Mutating a minibinder against a butyrophilin-like protein

The target was butyrophilin subfamily 1 member A1-like, from Archelosauria.

Target sequence, possibly a single domain: SCREDMTLDPDTAHPELVLSEDGKTLRQTNTRQDLPDNPERFDTWLCMLGREGFTSRRHWWEVQVGEGRWWAVGVARESVSRKGVIIFSPEEGVWGVRRWVGHYEALAAPDRTPLSLDRVPSRVGVYLDCTLGQVSFLDADTRALIFTFSPASFAGGRIRPWFLVEFGEIRLSRSQ

Starting binder: MKETMATLERLLQMAKDDDPNALKDMQKYFEELDEIPFTQAEIKQVDAIFSKILATIYINLKARQ

Computed backbone of the complex, before any changes:
């Protein structure tokens, strides 16, 4: 596996998400931007995808969640629904973890899986193994495991990093 | 918990009415909720109505374009 030098894909961004010039910071604003309603753009949930997509091998990237209170990070199938109300789960092609209302959860179905963390992570590492069908989440500072989805059925499709942020911001860590 | 659900139902009604303060009021209330030690069953209830509120707000914002 290797570290990915990730950037965010502005063509997928919900219109209330502002992307920094370097393509690495995602921030929610209360002002809807005048952006096209192209097919790949999320129009309801405040989501965005990473620009890179993967079909094979193993990949690692890190997300700075800082002191954010409302966020999710993970991966999604390229085919994930972009329009309307989506229940984020492996069946819908999303594998993620979130912080919400002071709690950490894996986005499993039918019920979320509560996560007991030793400490509040400021950076979340995402490990994707396309070959084994595995997505793992770690505290990037301590390397403690947060959660693993295994097996994950990617259905032979491209898998892209996936992000959701409400009332705050998150940032992709710099490569190196 | 009864007070929490009553407030969230009021916010849902604000969202249904396309009230321009719905997002701001929701954000402020979320900060208050973050300090409450909800049980997992309570989190499930709050999550359901909160998701409905946000979905309603964003659908209405899209409809105004």
């Amino acid at each position: 596996s290797c570290r990915e030098d990730m950037t965010l894909d502005p063509d997928t961004a919900h219109p209330e998400l502002v992307l920094s010039e370097d393509g690495k910071t995602l921030r929610q604003t209360n002002t809807r931007q005048d952006l096209p309603d192209n097919p790949e753009r999320f129009d309801t949930w405040l989501c965005m995808l990473g620009r890179e997509g993967f079909t094979s091998r193993r990949h690692w990237w890190e997300v700075q969640v800082g002191e954010g209170r409302w966020w999710a990070v993970g991966v999604a199938r390229e085919s994930v629904s972009r329009k309307g109300v989506i229940i984020f789960s492996p069946e819908e092609g999303v594998w993620g973890v979130r912080r919400w209302v002071g709690h950490y959860e894996a986005l499993a179905a039918p019920d979320r899986t509560p996560l007991s963390l030793d400490r509040v992570p400021s950076r979340v590492g995402v490990y994707l193994d396309c070959t084994l069908g595995q997505v793992s989440f770690l505290d990037a500072d301590t390397r403690a495991l947060i959660f693993t989805f295994s097996p994950a059925s990617f259905a032979g499709g491209r898998i892209r990093p996936w992000f959701l942020v409400e009332f705050g911001e998150i940032r992709l860590s710099r490569s190196q | 918990m009864k007070e929490t659900m009553a407030t969230l139902e009021r916010l849902l009604q604000m969202a249904k009415d396309d009230d321009p303060n719905a997002l701001k009021d929701m954000q402020k209330y979320f900060e208050e909720l973050d300090e409450i030690p909800f049980t997992q069953a309570e989190i499930k209830q709050v999550d359901a109505i909160f998701s409905k509120i946000l979905a309603t707000i964003y659908i209405n914002l899209k409809a105004r374009q």

All structures and outcomes described here came from computation, not from measurement.

1. D47Y, in the binder's third helix, was computed to be unfavorable. The aspartate had formed a salt bridge with target R98 and rested against target W100. The tyrosine version could not be placed reliably, so its contacts were unknown, but trading a small, complementary charge for a bulky neutral ring was a plausible cause. The starting design remained the parent.

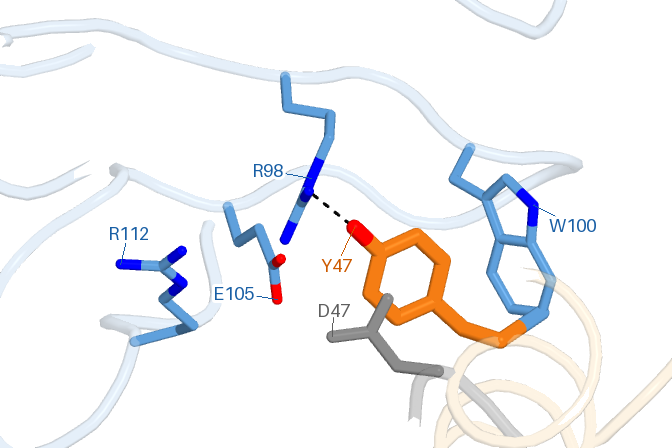
D47Y beside target R98, W100, E105 and R112, with the old side chain in gray, the new one in orange and target residues in blue. In every panel, a dashed line is a polar contact in that particular model; the text goes by what most predictions agree on, which may be fewer bonds.

2. I59L, farther along that helix, came out neutral and was not kept. The isoleucine had only grazed target T44 and V85, and leucine made no lasting contact. Binder K62 and Q65 also lost their packing against target R32, at no evident cost.

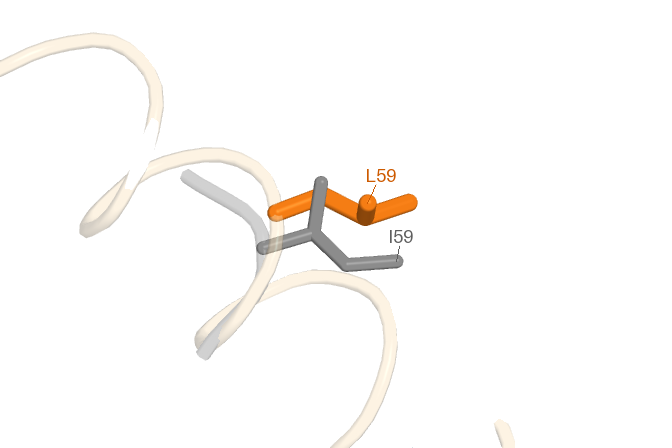
I59L, with the old binder laid onto the new pose and no target residue near enough to draw.

3. The candidate carrying Q40R was predicted to be unfavorable and was dropped. In the parent, this glutamine at the start of helix 3 lay against target P114. A longer, positively charged side chain may have suited that spot poorly, although there was no dependable model of the complex to confirm it.

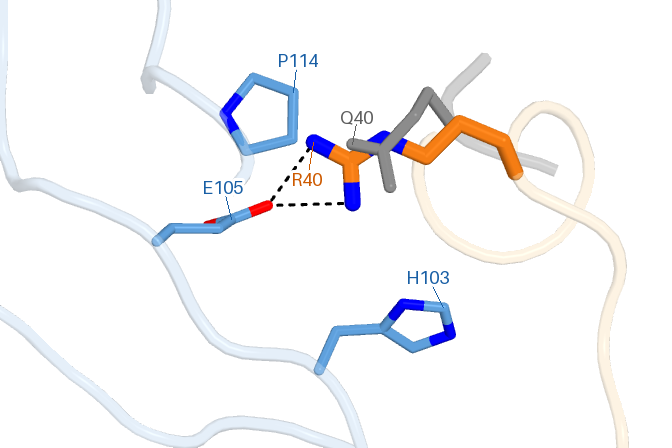
Q40R near target H103, E105 and P114.

4. I43Y, one turn along helix 3, was computed to be favorable, and this candidate became the parent. Isoleucine had touched target V101 and H103. Tyrosine kept both contacts, reached target E105, and hydrogen-bonded to R98 and E105, as its hydroxyl-tipped ring allows. Among other shifts, binder D47 gained a salt bridge to target R112, while binder K44 lost one to target D111. The benefit could have come from adding tyrosine or from removing isoleucine.

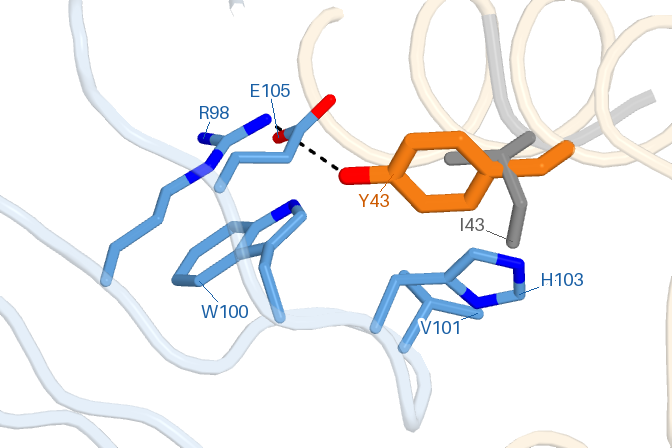
I43Y among target R98, W100, V101, H103 and E105.

5. Y43L left the prediction essentially unchanged, so tyrosine stayed. Leucine sat against target W100 and H103 without the hydrogen bonds to R98 and E105, and binder F30 picked up contacts with target R69, W100 and V101. Either those hydrogen bonds contributed little or the added packing offset their loss.

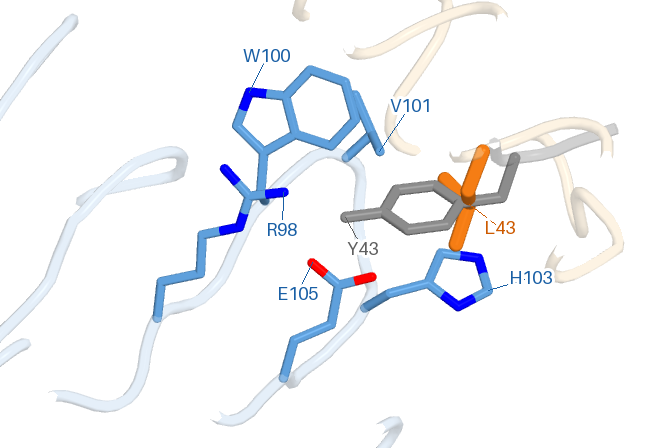
Y43L with target R98, W100, V101, H103 and E105.

6. For I59A, in helix 3, the computed effect was unfavorable, and the parent was retained. By now the isoleucine leaned on target V85, whereas the alanine candidate yielded no trustworthy arrangement on the target. Since leucine had been tolerated earlier, the position may have needed a sizable hydrophobic side chain more than a particular shape.

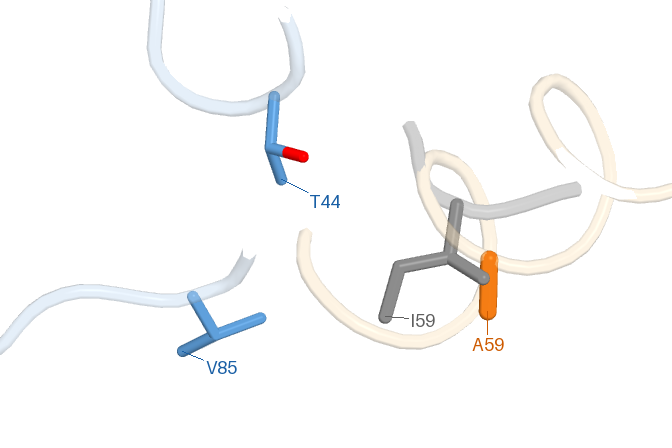
I59A laid onto the earlier design's pose, next to target T44 and V85.

7. F30L, in helix 2, was calculated to be unfavorable and was set aside. Leucine touched target W70 and F167, just as phenylalanine had, but binder F50 lost its contact with W70. The cost may therefore have been indirect, arising from altered packing around the target's tryptophan.

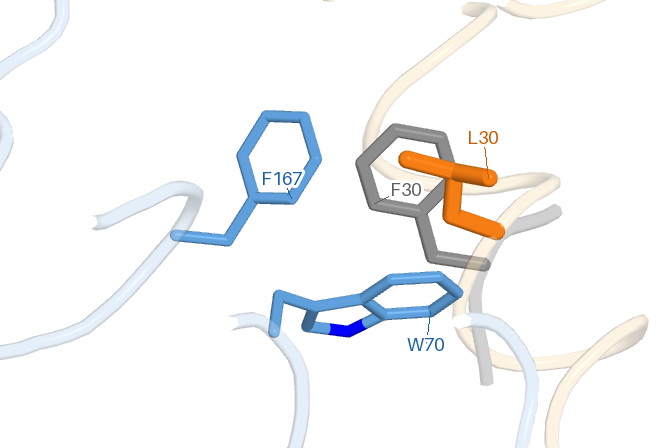
F30L facing target W70 and F167.

8. L61R, near the end of helix 3, was computed to be strongly favorable and was carried forward. Leucine had scarcely reached target E16. Arginine formed a salt bridge with it and a hydrogen bond to the backbone of target N30. Its length and its charged, hydrogen-donating tip probably turned a marginal position into an anchor. Binder K62 also regained contact with target R32, while binder Y58 and I59 parted from target W45 and V85, respectively.

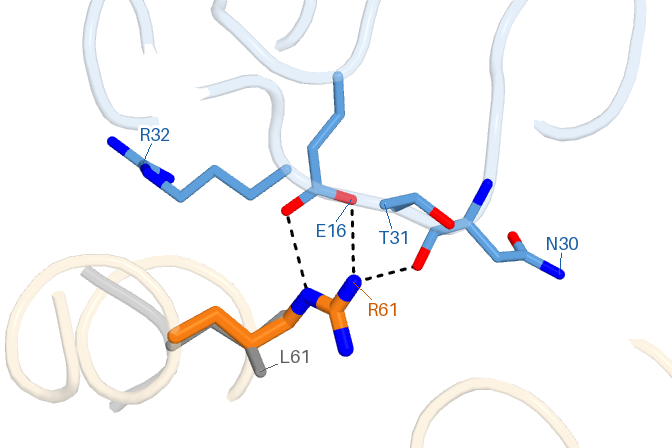
L61R alongside target E16, N30, T31 and R32.

9. With Q27L, in helix 2, the prediction was strongly unfavorable, and glutamine was kept. Both side chains lay against target F167, and the candidate even restored the contacts of binder Y58 with target W45 and binder I59 with target V85. The contacts did not explain the drop. One possibility was that glutamine's amide suited the nearby polar target residues better than leucine did.

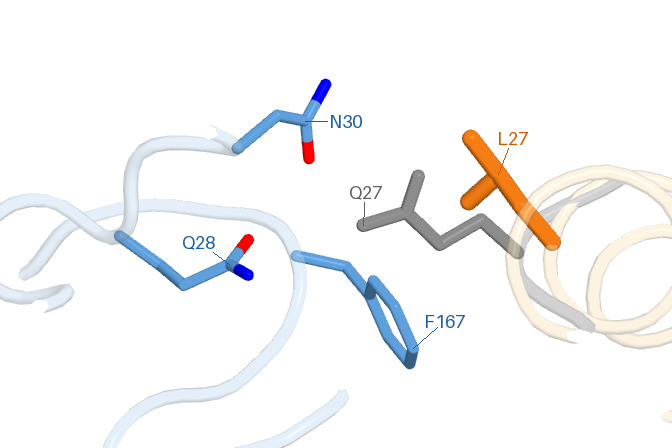
Q27L near target Q28, N30 and F167.

10. A55L, in helix 3, was computed to be neutral and was not adopted. Leucine preserved alanine's contact with target W45 and extended to V85, while binder L54 met target E166. However, binder Y58 lost contact with target T44, and binder K62 lost its salt bridge to target D37. These gains and losses may have cancelled.

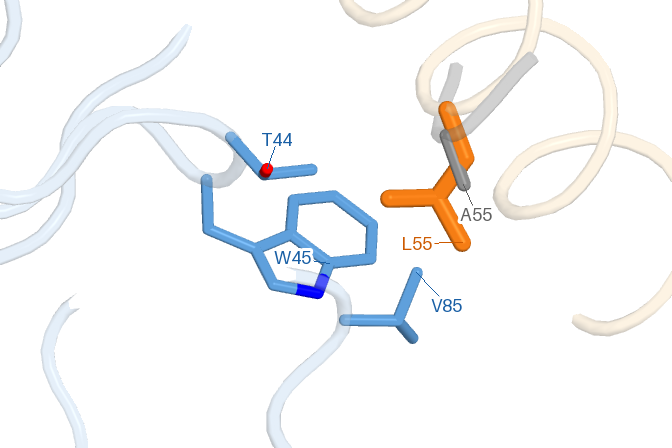
A55L beside target T44, W45 and V85.

11. Y43S made no appreciable difference to the prediction, and the parent stood. Serine only brushed target W100 and H103, giving up tyrosine's packing and hydrogen bonds, although binder K44 recovered its salt bridge to target D111. With leucine and serine each matching tyrosine, the earlier gain may have owed more to removing isoleucine, whose branch close to the backbone can be awkward in a helix.

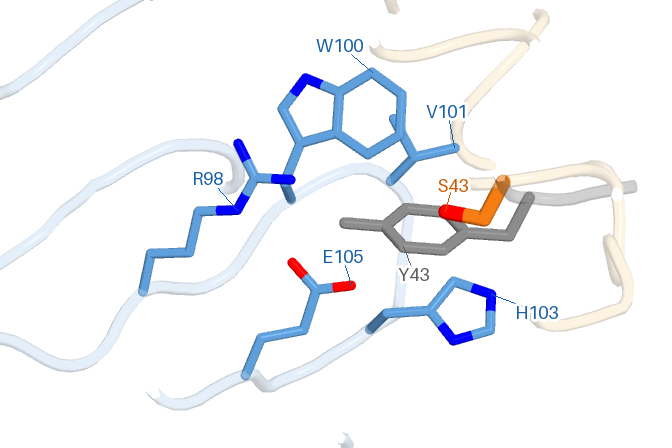
Y43S among target R98, W100, V101, H103 and E105.

12. The helix 2 mutation F30A was computed to be favorable and joined the parent. Alanine still touched target W70 and F167, though no longer R69, which formed a salt bridge with binder E35. Binder F50 reached target F167, and binder L54 reached target E166. Because leucine had been unfavorable here in an earlier parent, smaller was not simply better. Perhaps only a very short side chain left its neighbors enough room to resettle.

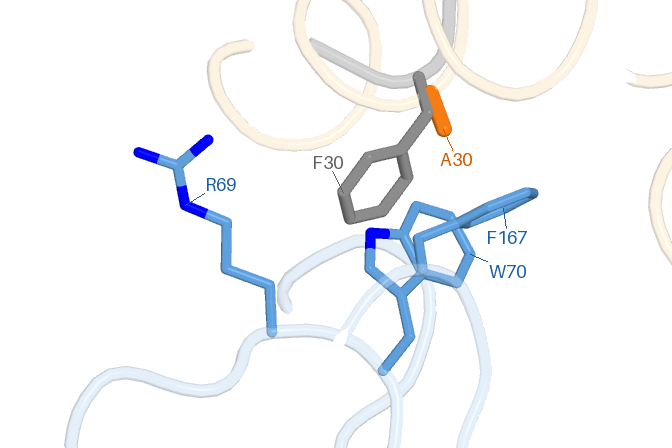
F30A with target R69, W70 and F167.

13. K24D, also in helix 2, was neutral in the calculation and was not retained. Lysine had made no persistent target contact, whereas aspartate hydrogen-bonded to target N30. A bond at the rim of an interface competes with water, which may explain why it added so little.

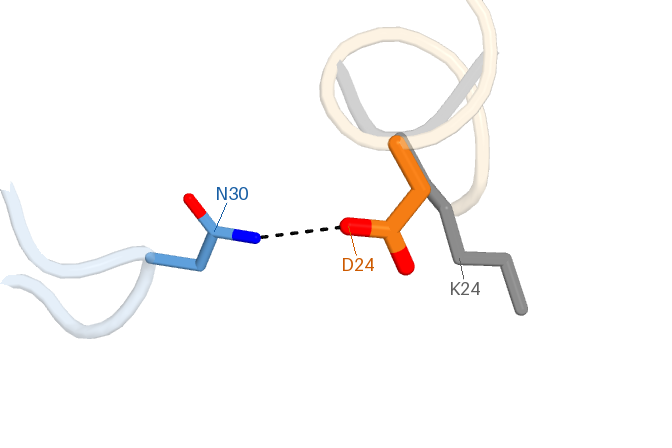
K24D next to target N30.

14. For E31D, in the same helix, the computed outcome was level with the parent, so glutamate remained. The shorter aspartate turned a glancing contact with target R69 into a salt bridge. That arginine already had acidic partners in the binder, so another may have been redundant.

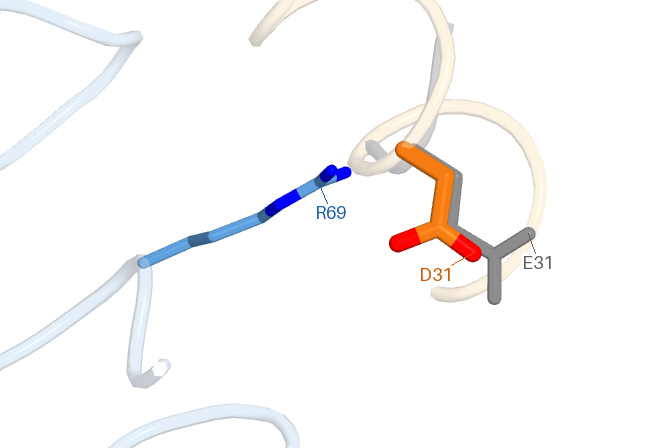
E31D beside target R69.

15. F50V, in the middle of helix 3, was computed to be favorable and was kept. Phenylalanine had contacted target W70, W100 and F167, while valine touched only W70. In helix 2, binder L23, E31 and L33 gained contacts with target F167, R69 and W70, respectively. Removing the ring may have let that helix settle against the target, outweighing lost polar contacts such as the salt bridge from binder E35 to target R69.

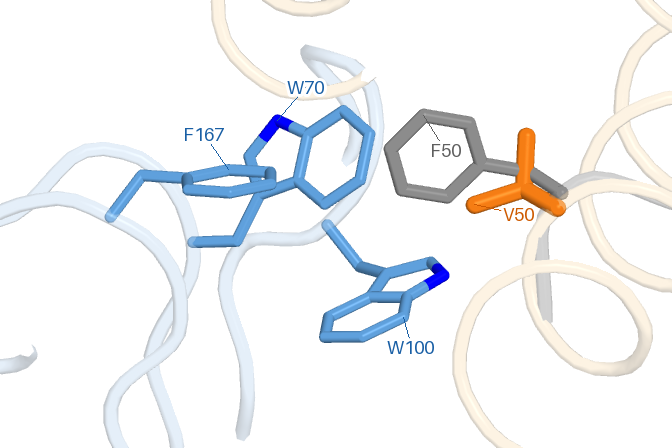
F50V facing target W70, W100 and F167.

The best design overall carried F30A+I43Y+F50V+L61R. It was computed to be far more favorable than the start, and its interface was predicted with confidence.

Final binder: MKETMATLERLLQMAKDDDPNALKDMQKYAEELDEIPFTQAEYKQVDAIVSKILATIYINRKARQ

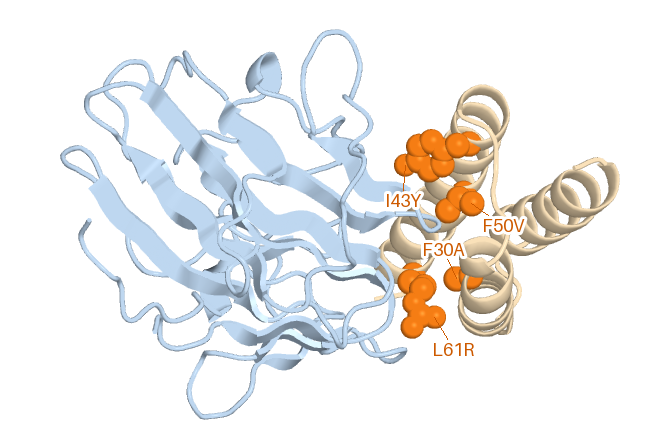
The whole final complex, with the target in pale blue, the binder in pale orange and the side chains of F30A+I43Y+F50V+L61R as orange spheres.

For this target, the predictions favored compact hydrophobic side chains facing its aromatic patch of W70, W100 and F167. Alanine at binder position 30 and valine at 50 were preferred to phenylalanine, with binder L23, L33 and L54 completing the packing. Binder Q27, which ended up touching target F167 and hydrogen-bonding to target N30, was much preferred to leucine.

Around that patch, the favored design matched the target's charges. Binder D34 paired with target R69 and R99, and binder D47 with target R98 and R112. At the far end, binder R61 paired with target E16 and binder K62 with target D37 and D43, while binder Y58 lay across target E16, T44, L46 and E166. Of these binder positions, only 47 and 61 were tested, and arginine at 61 gave the largest predicted gain. Binder position 43 accepted tyrosine, leucine or serine, while 59 appeared to need hydrophobic bulk.

The predictions argued against leucine at binder position 27 or 30, arginine at 40, isoleucine at 43, tyrosine at 47 and alanine at 59. Extra contacts from positions 24, 31 and 55 brought no computed benefit.